Interviewer: The target is a Cds6 C-terminal domain-containing protein from Pseudomonadota.

Target sequence: MVLANPDLERIIRTVEVRTTPVVIAQQLHWAPPHSVRADSKTFEDALQAWRGAKASGDLNRVLGYYAPDFRSFAKTLQEWTPTLRSEMASAKGRGIELKDLSYLRWTDSSDIMVATFGEVVAGTRTGVVKRQYWVRRGTQWKIFFEGVLG

Starting minibinder: SLTMRQLVPEVFEAADKEGLIPEFAIESEEENGNRYVLIKVRDKKGKIYYILIWKDKKTGKFYIYIAEEN

Here is the predicted structure of the unmutated complex.
């Protein structure tokens, strides 16, 4: 495997590549996540509510969608907030569209949804590709990790 | 200090930068209490790999493995 990412290359070189994941994958049940369809509407509603809050310019509403232990790599929510504010200023009066939206589910005792999308200011070509990691807390969904993709 | 929820997204993002697109992940626990996340990824040529992130309960250390699908 040819790697261009030094962090991933470092991680892969420290692992025992050939034995463990194949055995574990053979032992895992590869059924479609049953609860994904049952909960996809509530997650889609939360995602669209977050988008609407961001387009409104109300930073306190936006921050309400973020978990207190949120991280964007090395950044805490406080350190990420200036990025959110800048993006909201760019969208002022126009709105935000989520393009090429796709989902991935990761399940434990808590439901986790991963959403990947192009975030674009409505009526422009200005935007970035993002991935958000949301966890369900009772009836609410909170973002615990958010990053900009290349 | 590092948790599974903090590590898994960084592994996802690092894999994506290498052209390994995550398709889904399953988190579970071995009978001995060790927790793991298994991530199915696909490269641009359609080749499938599995990334296993494994936490040793006794030491608290994380291990990351990758293997091709047979």
């Amino acid at each position: 495997m040819v790697l261009a990412n030094p962090d991933l290359e470092r991680i892969i070189r420290t692992v025992e590549v050939r034995t463990t994941p194949v055995v574990i994958a053979q032992q895992l049940h590869w059924a479609p996540p049953h609860s994904v369809r049952a909960d996809s509407k509530t997650f889609e509603d939360a995602l669209q509510a977050w988008r609407g809050a961001k387009a409104s310019g109300d930073l306190n509403r936006v921050l309400g969608y973020y978990a207190p232990d949120f991280r964007s790599f090395a950044k805490t929510l406080q350190e990420w907030t200036p990025t959110l504010r800048s993006e909201m200023a760019s969208a002022k009066g126009r709105g935000i569209e989520l393009k090429d939206l796709s989902y991935l589910r990761w399940t434990d005792s808590s439901d986790i949804m991963v959403a990947t999308f192009g975030e674009v200011v409505a009526g422009t070509r200005t935007g970035v590709v993002k991935r958000q990691y949301w966890v369900r807390r009772g009836t609410q969904w909170k973002i615990f990790f958010e990053g900009v993709l290349g | 200090s590092l948790t599974m929820r903090q590590l898994v997204p960084e592994v996802f993002e690092a894999a994506d930068k290498e052209g390994l697109i995550p398709e889904f992940a399953i988190e579970s626990e071995e009978e001995n209490g060790n927790r793991y996340v298994l991530i199915k990824v696909r490269d641009k040529k359609g080749k499938i790999y599995y990334i296993l992130i494994w936490k040793d309960k006794k030491t608290g250390k994380f291990y990351i493995y990758i293997a091709e699908e047979n």

Designer: All structures and binding effects here are computational predictions, not experimental measurements.

Interviewer: The first candidate edits the binder with F12K+E13K+E18Q+L20A. What do those residues touch?

Designer: On the binder's helix, F12 packs against target L104 and Y133, E13 forms a salt bridge with target R131, and E18 hydrogen-bonds to target A4's backbone. Loop residue L20 touches target M1. Predicted binding is far weaker, with no reliable pose. Losing an aromatic ring and putting lysine beside R131 are both plausible causes.

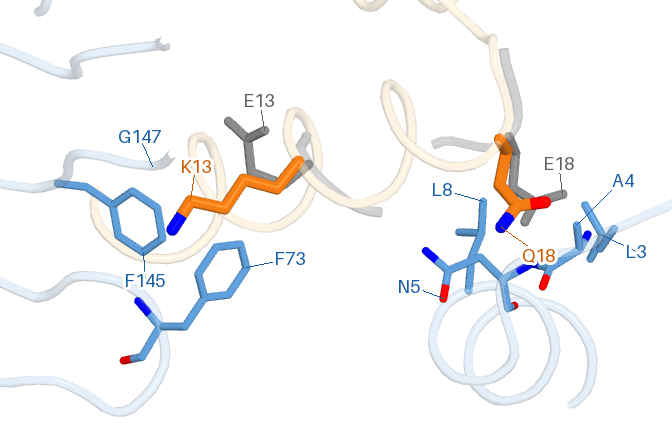
E18Q and E13K overlaid on the earlier pose near target A4 and F73, with old side chains gray, new ones orange and target residues blue. In every panel, a dashed line is a polar contact in that particular model; some don't hold up in repeat predictions, and the text doesn't count them.

Interviewer: What about R5Y+A14I+A25W+I64V?

Designer: Helix residues R5 and A14 meet target F144 and, faintly, L8, respectively. On the strands, A25 touches target W106 and I64 target V15. This is a much poorer predicted binder, lacking a dependable pose. Tryptophan may be too bulky against W106, though no edit is isolated.

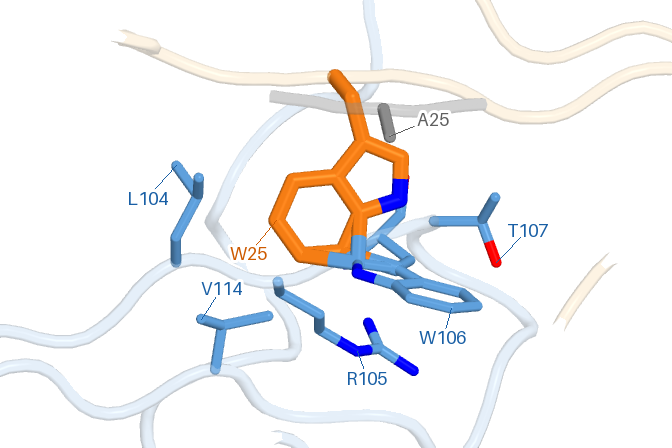
A25W beside target R105, W106 and T107.

Interviewer: And R5D+Q6L+K17R+Y65H?

Designer: R5 lies near target R137, a like charge, and K17 touches target N5. Q6 grazes target R71, and Y65 grazes target T20. The predicted loss is large, and placement becomes uncertain. Relieving that apparent repulsion is not enough here, and the contacts don't explain the loss.

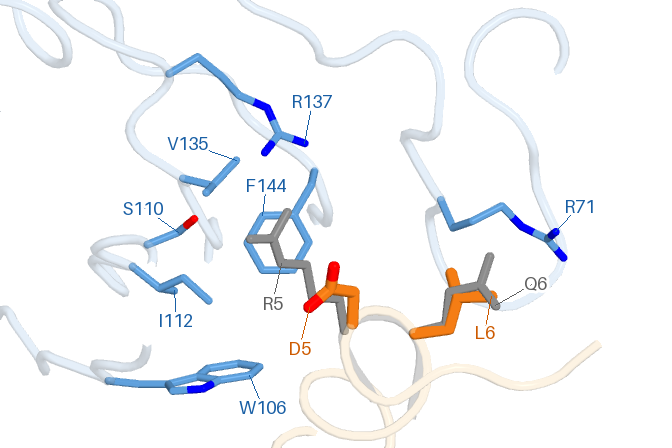
R5D and Q6L on the earlier pose, near target R71, R137 and F144.

Interviewer: Next is E10L+E27T+A67I+E68P.

Designer: Helix residue E10 lies against target F73 and F145. On the strands, E27 sits near target D108, A67 touches target P21, and E68 skims target V22. The set is predicted to improve binding and becomes the incumbent. In a shifted pose, L10 adds target I11, T27 hydrogen-bonds to target W106 and D108, and binder K61 pairs with target E16. Removing acids from beside aromatic rings and another acid probably helps.

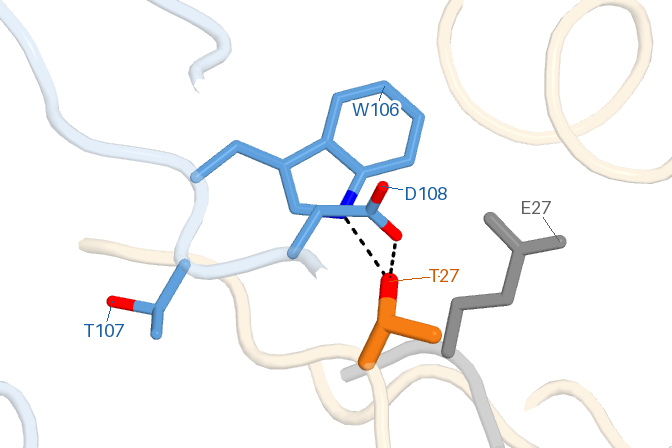
E27T with target W106, T107 and D108.

Interviewer: How does L10D+F12V+K17S+E18P compare with that incumbent?

Designer: L10 and F12 cover hydrophobic patches around target F145 and Y133. K17 brushes target N5, whose backbone hydrogen-bonds to E18. Predicted binding is much weaker, without a credible pose. Aspartate returns charge to an oily surface, valine covers less, and proline could disturb the helix.

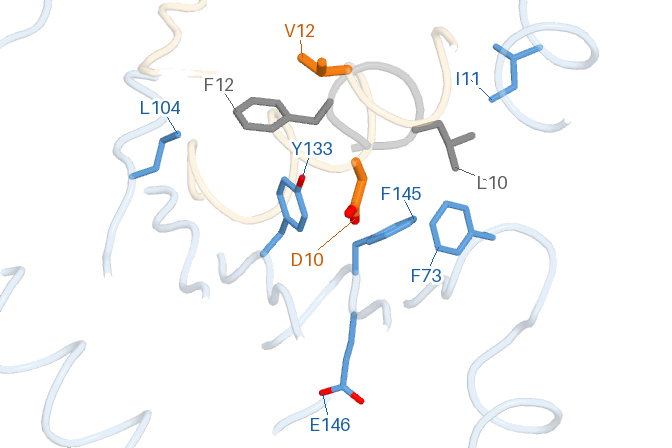
L10D and F12V on the earlier pose, near target F73, L104, Y133 and F145.

Interviewer: What happens with L2E+I26V?

Designer: Loop residue L2 grazes target I11, and strand residue I26 rests on target P33. The pair is predicted to be deleterious. V26 makes only glancing contacts, and the pose moves, costing binder A25 its backbone hydrogen bond to target R105. Looser strand pairing may be responsible.

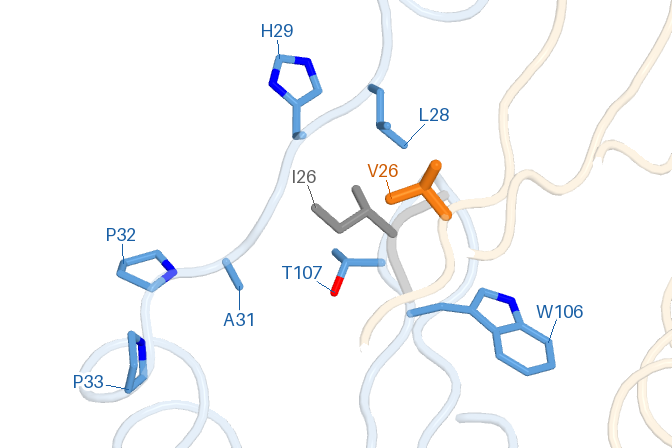
I26V near target H29, P33 and W106.

Interviewer: Consider P9M+V11A+Y50R+F62N.

Designer: Helix residue P9 nestles among target W106, Y133 and F145, while strand residue F62 touches target V15. V11 and Y50 have no persistent target partners. This is a large predicted loss, with no trustworthy pose. Proline's compact ring may fit that aromatic cluster better than methionine.

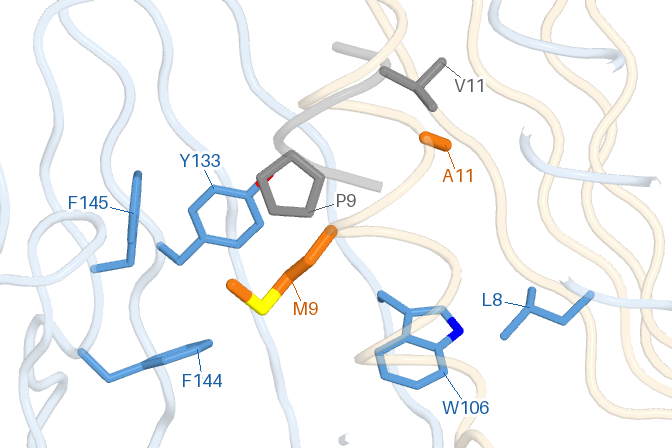
P9M and V11A near target L8, W106, Y133 and F145.

Interviewer: And F12H+P22K+Y36Q+Y65F?

Designer: F12 sits on target L104 and Y133. In the strands, P22 skims target L104, Y36 contacts target L28, and Y65 meets target R18 and I24. These edits are predicted to impair binding severely, leaving the pose unresolved. Histidine and glutamine may be too polar for those leucines.

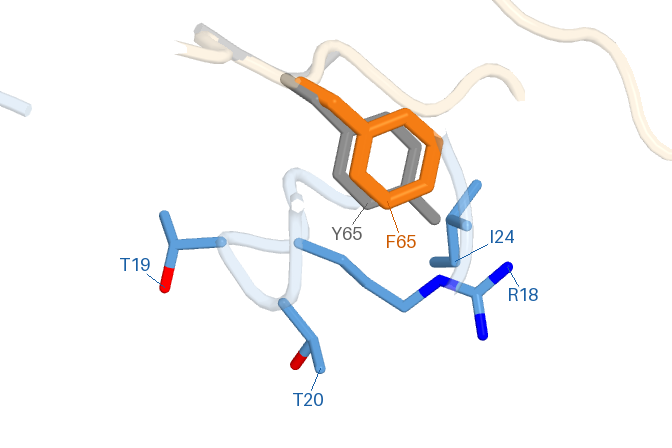
Y65F on the earlier pose, near target R18 and I24.

Interviewer: What about V8L+D16N+F62Y+Y63W?

Designer: On the helix, V8 touches target W106 and D16 pairs with target R131. Strand residues F62 and Y63 both hydrogen-bond to target E16. The candidate is a poorer predicted binder. L8 leaves W106, neutral N16 gives up the salt bridge, and both new aromatics disengage. Any of these could contribute.

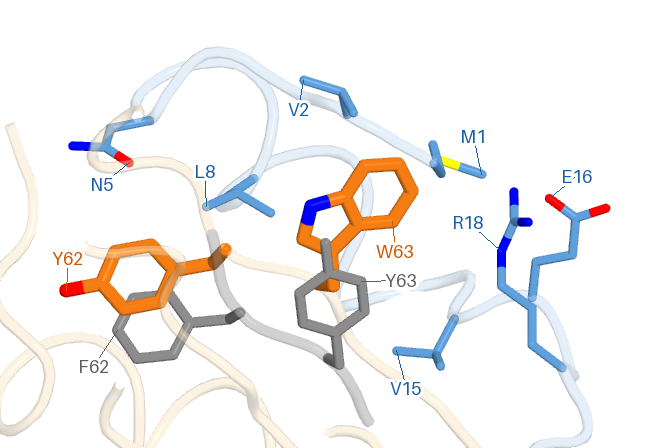
Y63W and F62Y near target V15, E16 and R18.

Interviewer: Next comes R5S+L10F+Y50M+F62N.

Designer: R5 touches target F144, L10 target F73 and F145, and F62 target V15, while Y50 has no steady partner. Predicted binding is far weaker, and no pose is convincing. Phenylalanine looks chemically reasonable beside aromatics, so the other edits may be the cause.

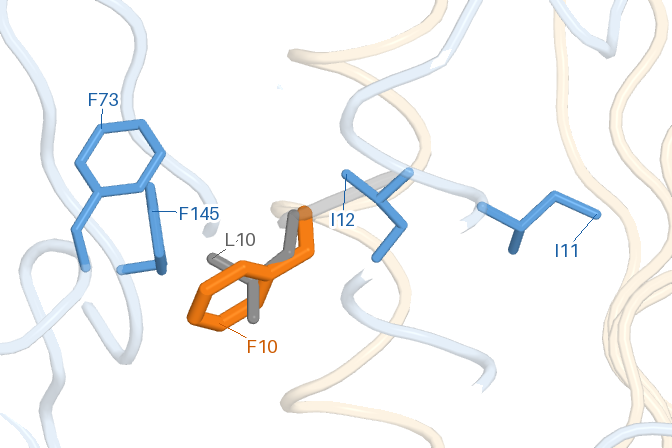
L10F among target I11, F73 and F145.

Interviewer: And L10Y+E18N+F24A+I64V?

Designer: L10 contacts target I11, F73 and F145, and E18 bonds to target N5's backbone. Strand residues F24 and I64 touch target P33 and V17, respectively. Predicted binding is stronger, making this the incumbent. The pose shifts: Y10 packs against target F73 and hydrogen-bonds to its backbone, A24 meets target W30, and N18 and V64 lose their contacts. Tyrosine's combination of ring and hydroxyl is a plausible contributor, though it isn't isolated.

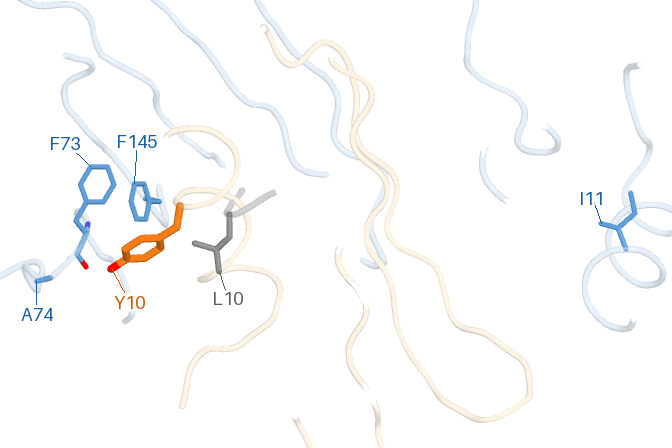
L10Y beside target F73 and F145.

Interviewer: How about R5V+P9M+E31Y+Y50Q?

Designer: R5 now pairs with target D108, P9 rests on target Y133 and F145, and Y50 touches target W30. Loop residue E31 has no lasting contact. A large predicted loss follows, with the binder's placement in doubt. Valine cannot keep the salt bridge, and methionine may again fit poorly.

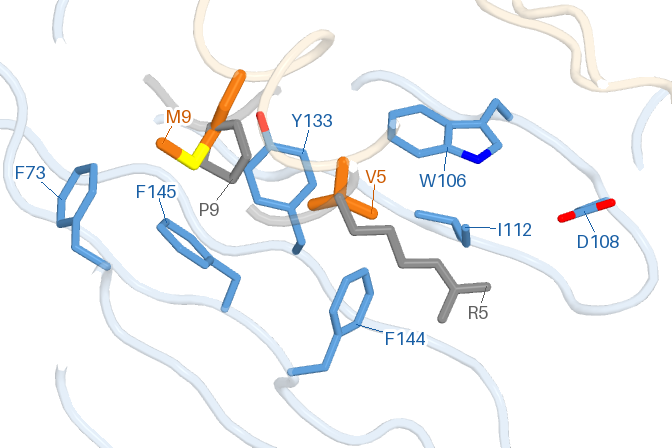
R5V and P9M near target D108, Y133 and F145.

Interviewer: What of Y10F+F12S+E13D+E69Q?

Designer: Y10 bonds to target F73's backbone, F12 covers target L104 and Y133, and E13 pairs with target R131. Loop residue E69 lacks a regular partner. The set is predicted to be highly deleterious and yields no reliable pose. Losing a hydroxyl, a ring and some of the acid's reach probably undermines the helix's grip.

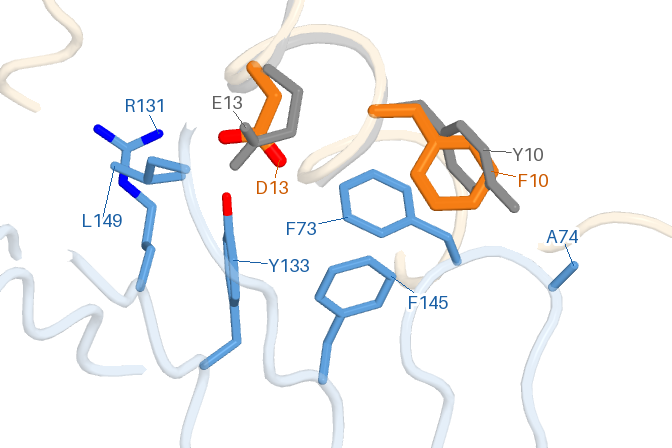
Y10F and E13D on the earlier pose, near target F73, R131 and Y133.

Interviewer: And V8L+Y10L+E31L+R35K?

Designer: V8 lies on target W106 and Y10 on target F73. E31 makes no steady contact, and strand residue R35 grazes target D108. This is a far poorer predicted binder. In the altered pose, L8 keeps W106 and L31 finds target I24, but L10 hardly reaches F73 and binder T27 loses its hydrogen bond to W106. Tyrosine's missing anchor may matter.

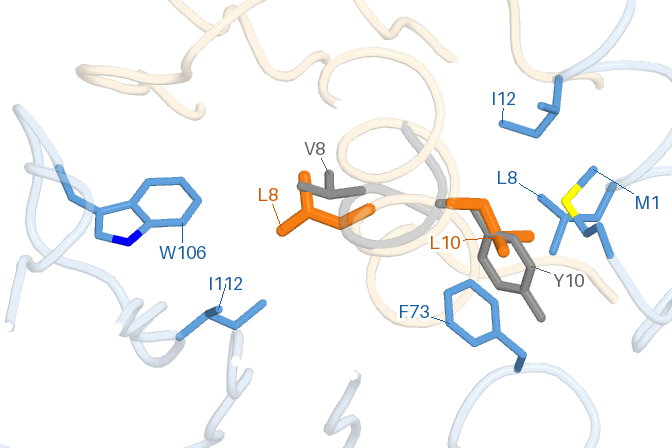
Y10L and V8L near target F73 and W106, with the old binder overlaid on the new pose.

Interviewer: Next is P9L+Y50A.

Designer: P9 contacts target Y133 and F145, and Y50 contacts target W30. Predicted binding is much weaker, with no dependable pose. Leucine may crowd the aromatics, or alanine may remove support for the interface or the binder's fold.

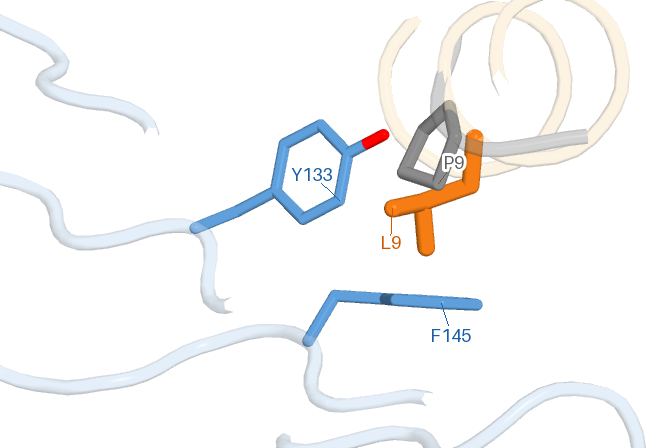
P9L on the earlier pose, beside target Y133 and F145.

Interviewer: What about A25I+S28R?

Designer: Both sit on the first strand. A25 touches target W106 and forms backbone hydrogen bonds with target R105 and T107, while S28 has no stable contact. The predicted gain is large, and this becomes the incumbent. I25 packs against W106, and R28 only brushes target A31. The pose shifts, bringing binder R5 and Q6 to target D69. Branched isoleucine suits a strand and may cover W106 without tryptophan's bulk, but the credit belongs to the pair.

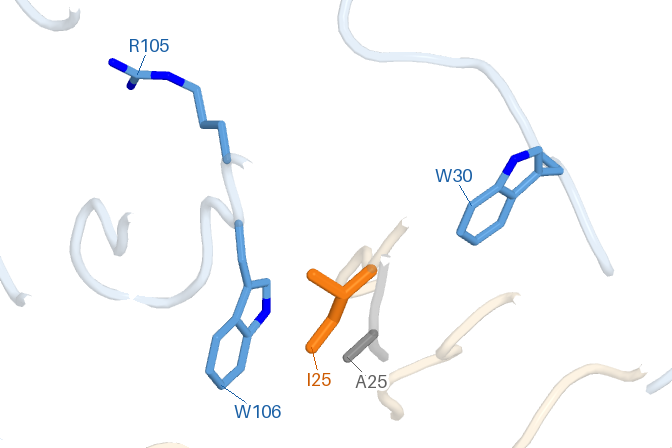
A25I near target W30, R105 and W106.

Interviewer: And Y10H+P68L?

Designer: Y10 now touches target N5, L8, F73 and F145, keeping its hydrogen bond. Strand residue P68 rests on target V17. The edits are predicted to impair binding greatly. As the pose moves, H10 retains only F73 and L68 disengages. Histidine probably lacks tyrosine's reach.

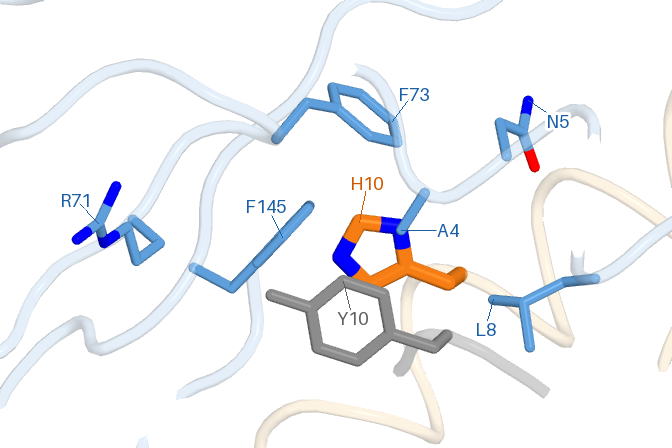
Y10H near target N5, L8, F73 and F145.

Interviewer: How does R5V+Y10H fare?

Designer: R5 pairs with target D69 and lies along target I112, V135 and F144, while Y10 holds the same contacts around target F73. Again the predicted loss is large. In a shifted pose, V5 keeps some packing but no salt bridge, and H10 touches only F73. The shared histidine is a suspect, so valine's own cost is unclear.

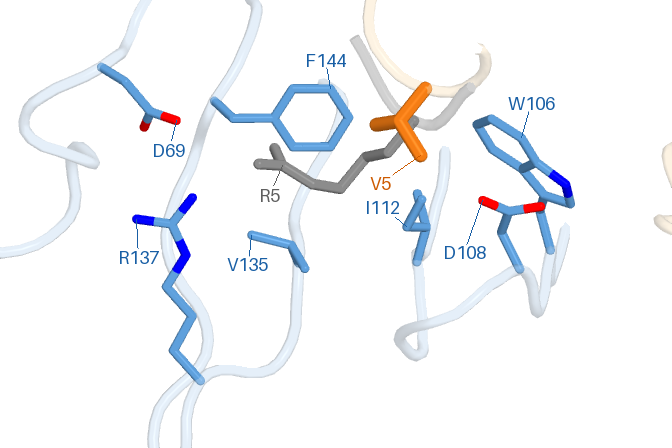
R5V near target D69, I112, V135 and F144.

Interviewer: Which design comes out best overall?

Designer: The incumbent carrying E10Y+E18N+F24A+A25I+E27T+S28R+I64V+A67I+E68P. Its predicted binding is far stronger than the starting design's, and its interface is modelled with confidence.

Final sequence: SLTMRQLVPYVFEAADKNGLIPEAIITREEENGNRYVLIKVRDKKGKIYYILIWKDKKTGKFYVYIIPEN

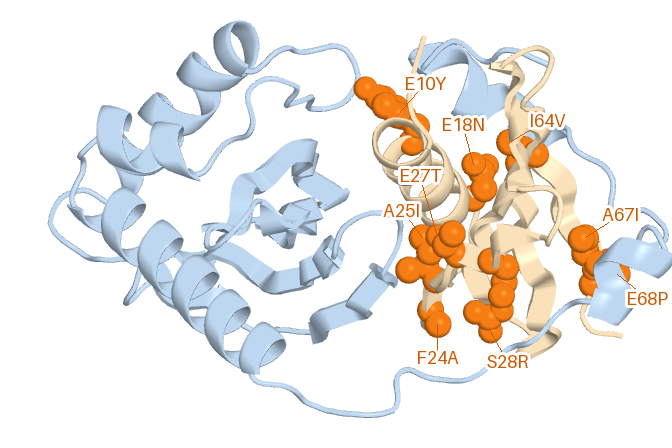
The final complex, with the target pale blue, the binder pale orange and side chains that differ from the start as orange spheres.

Interviewer: So what does this target want from a binder?

Designer: The predictions favor a helix bringing rings to the target's aromatic surface: compact P9 against target Y133 and F145, F12 against target L104 and Y133, and Y10 against target F73, with a hydrogen bond to its backbone. Complementary charges surround them, with binder E13 and D16 meeting target R131, and binder R5 meeting target D69.

Around target W106, they favor the binder's branched hydrophobic V8 and I25, plus neutral, polar T27 next to target D108. Binder L38, Y50 and L52 add packing across target I24, L28 and W30.

They disfavor acids at binder positions 10 and 27, larger residues at 9, small or polar ones at 12, tryptophan at 25, and replacing R5, Y10 or Y50. Because every candidate combines edits, these preferences remain inferences.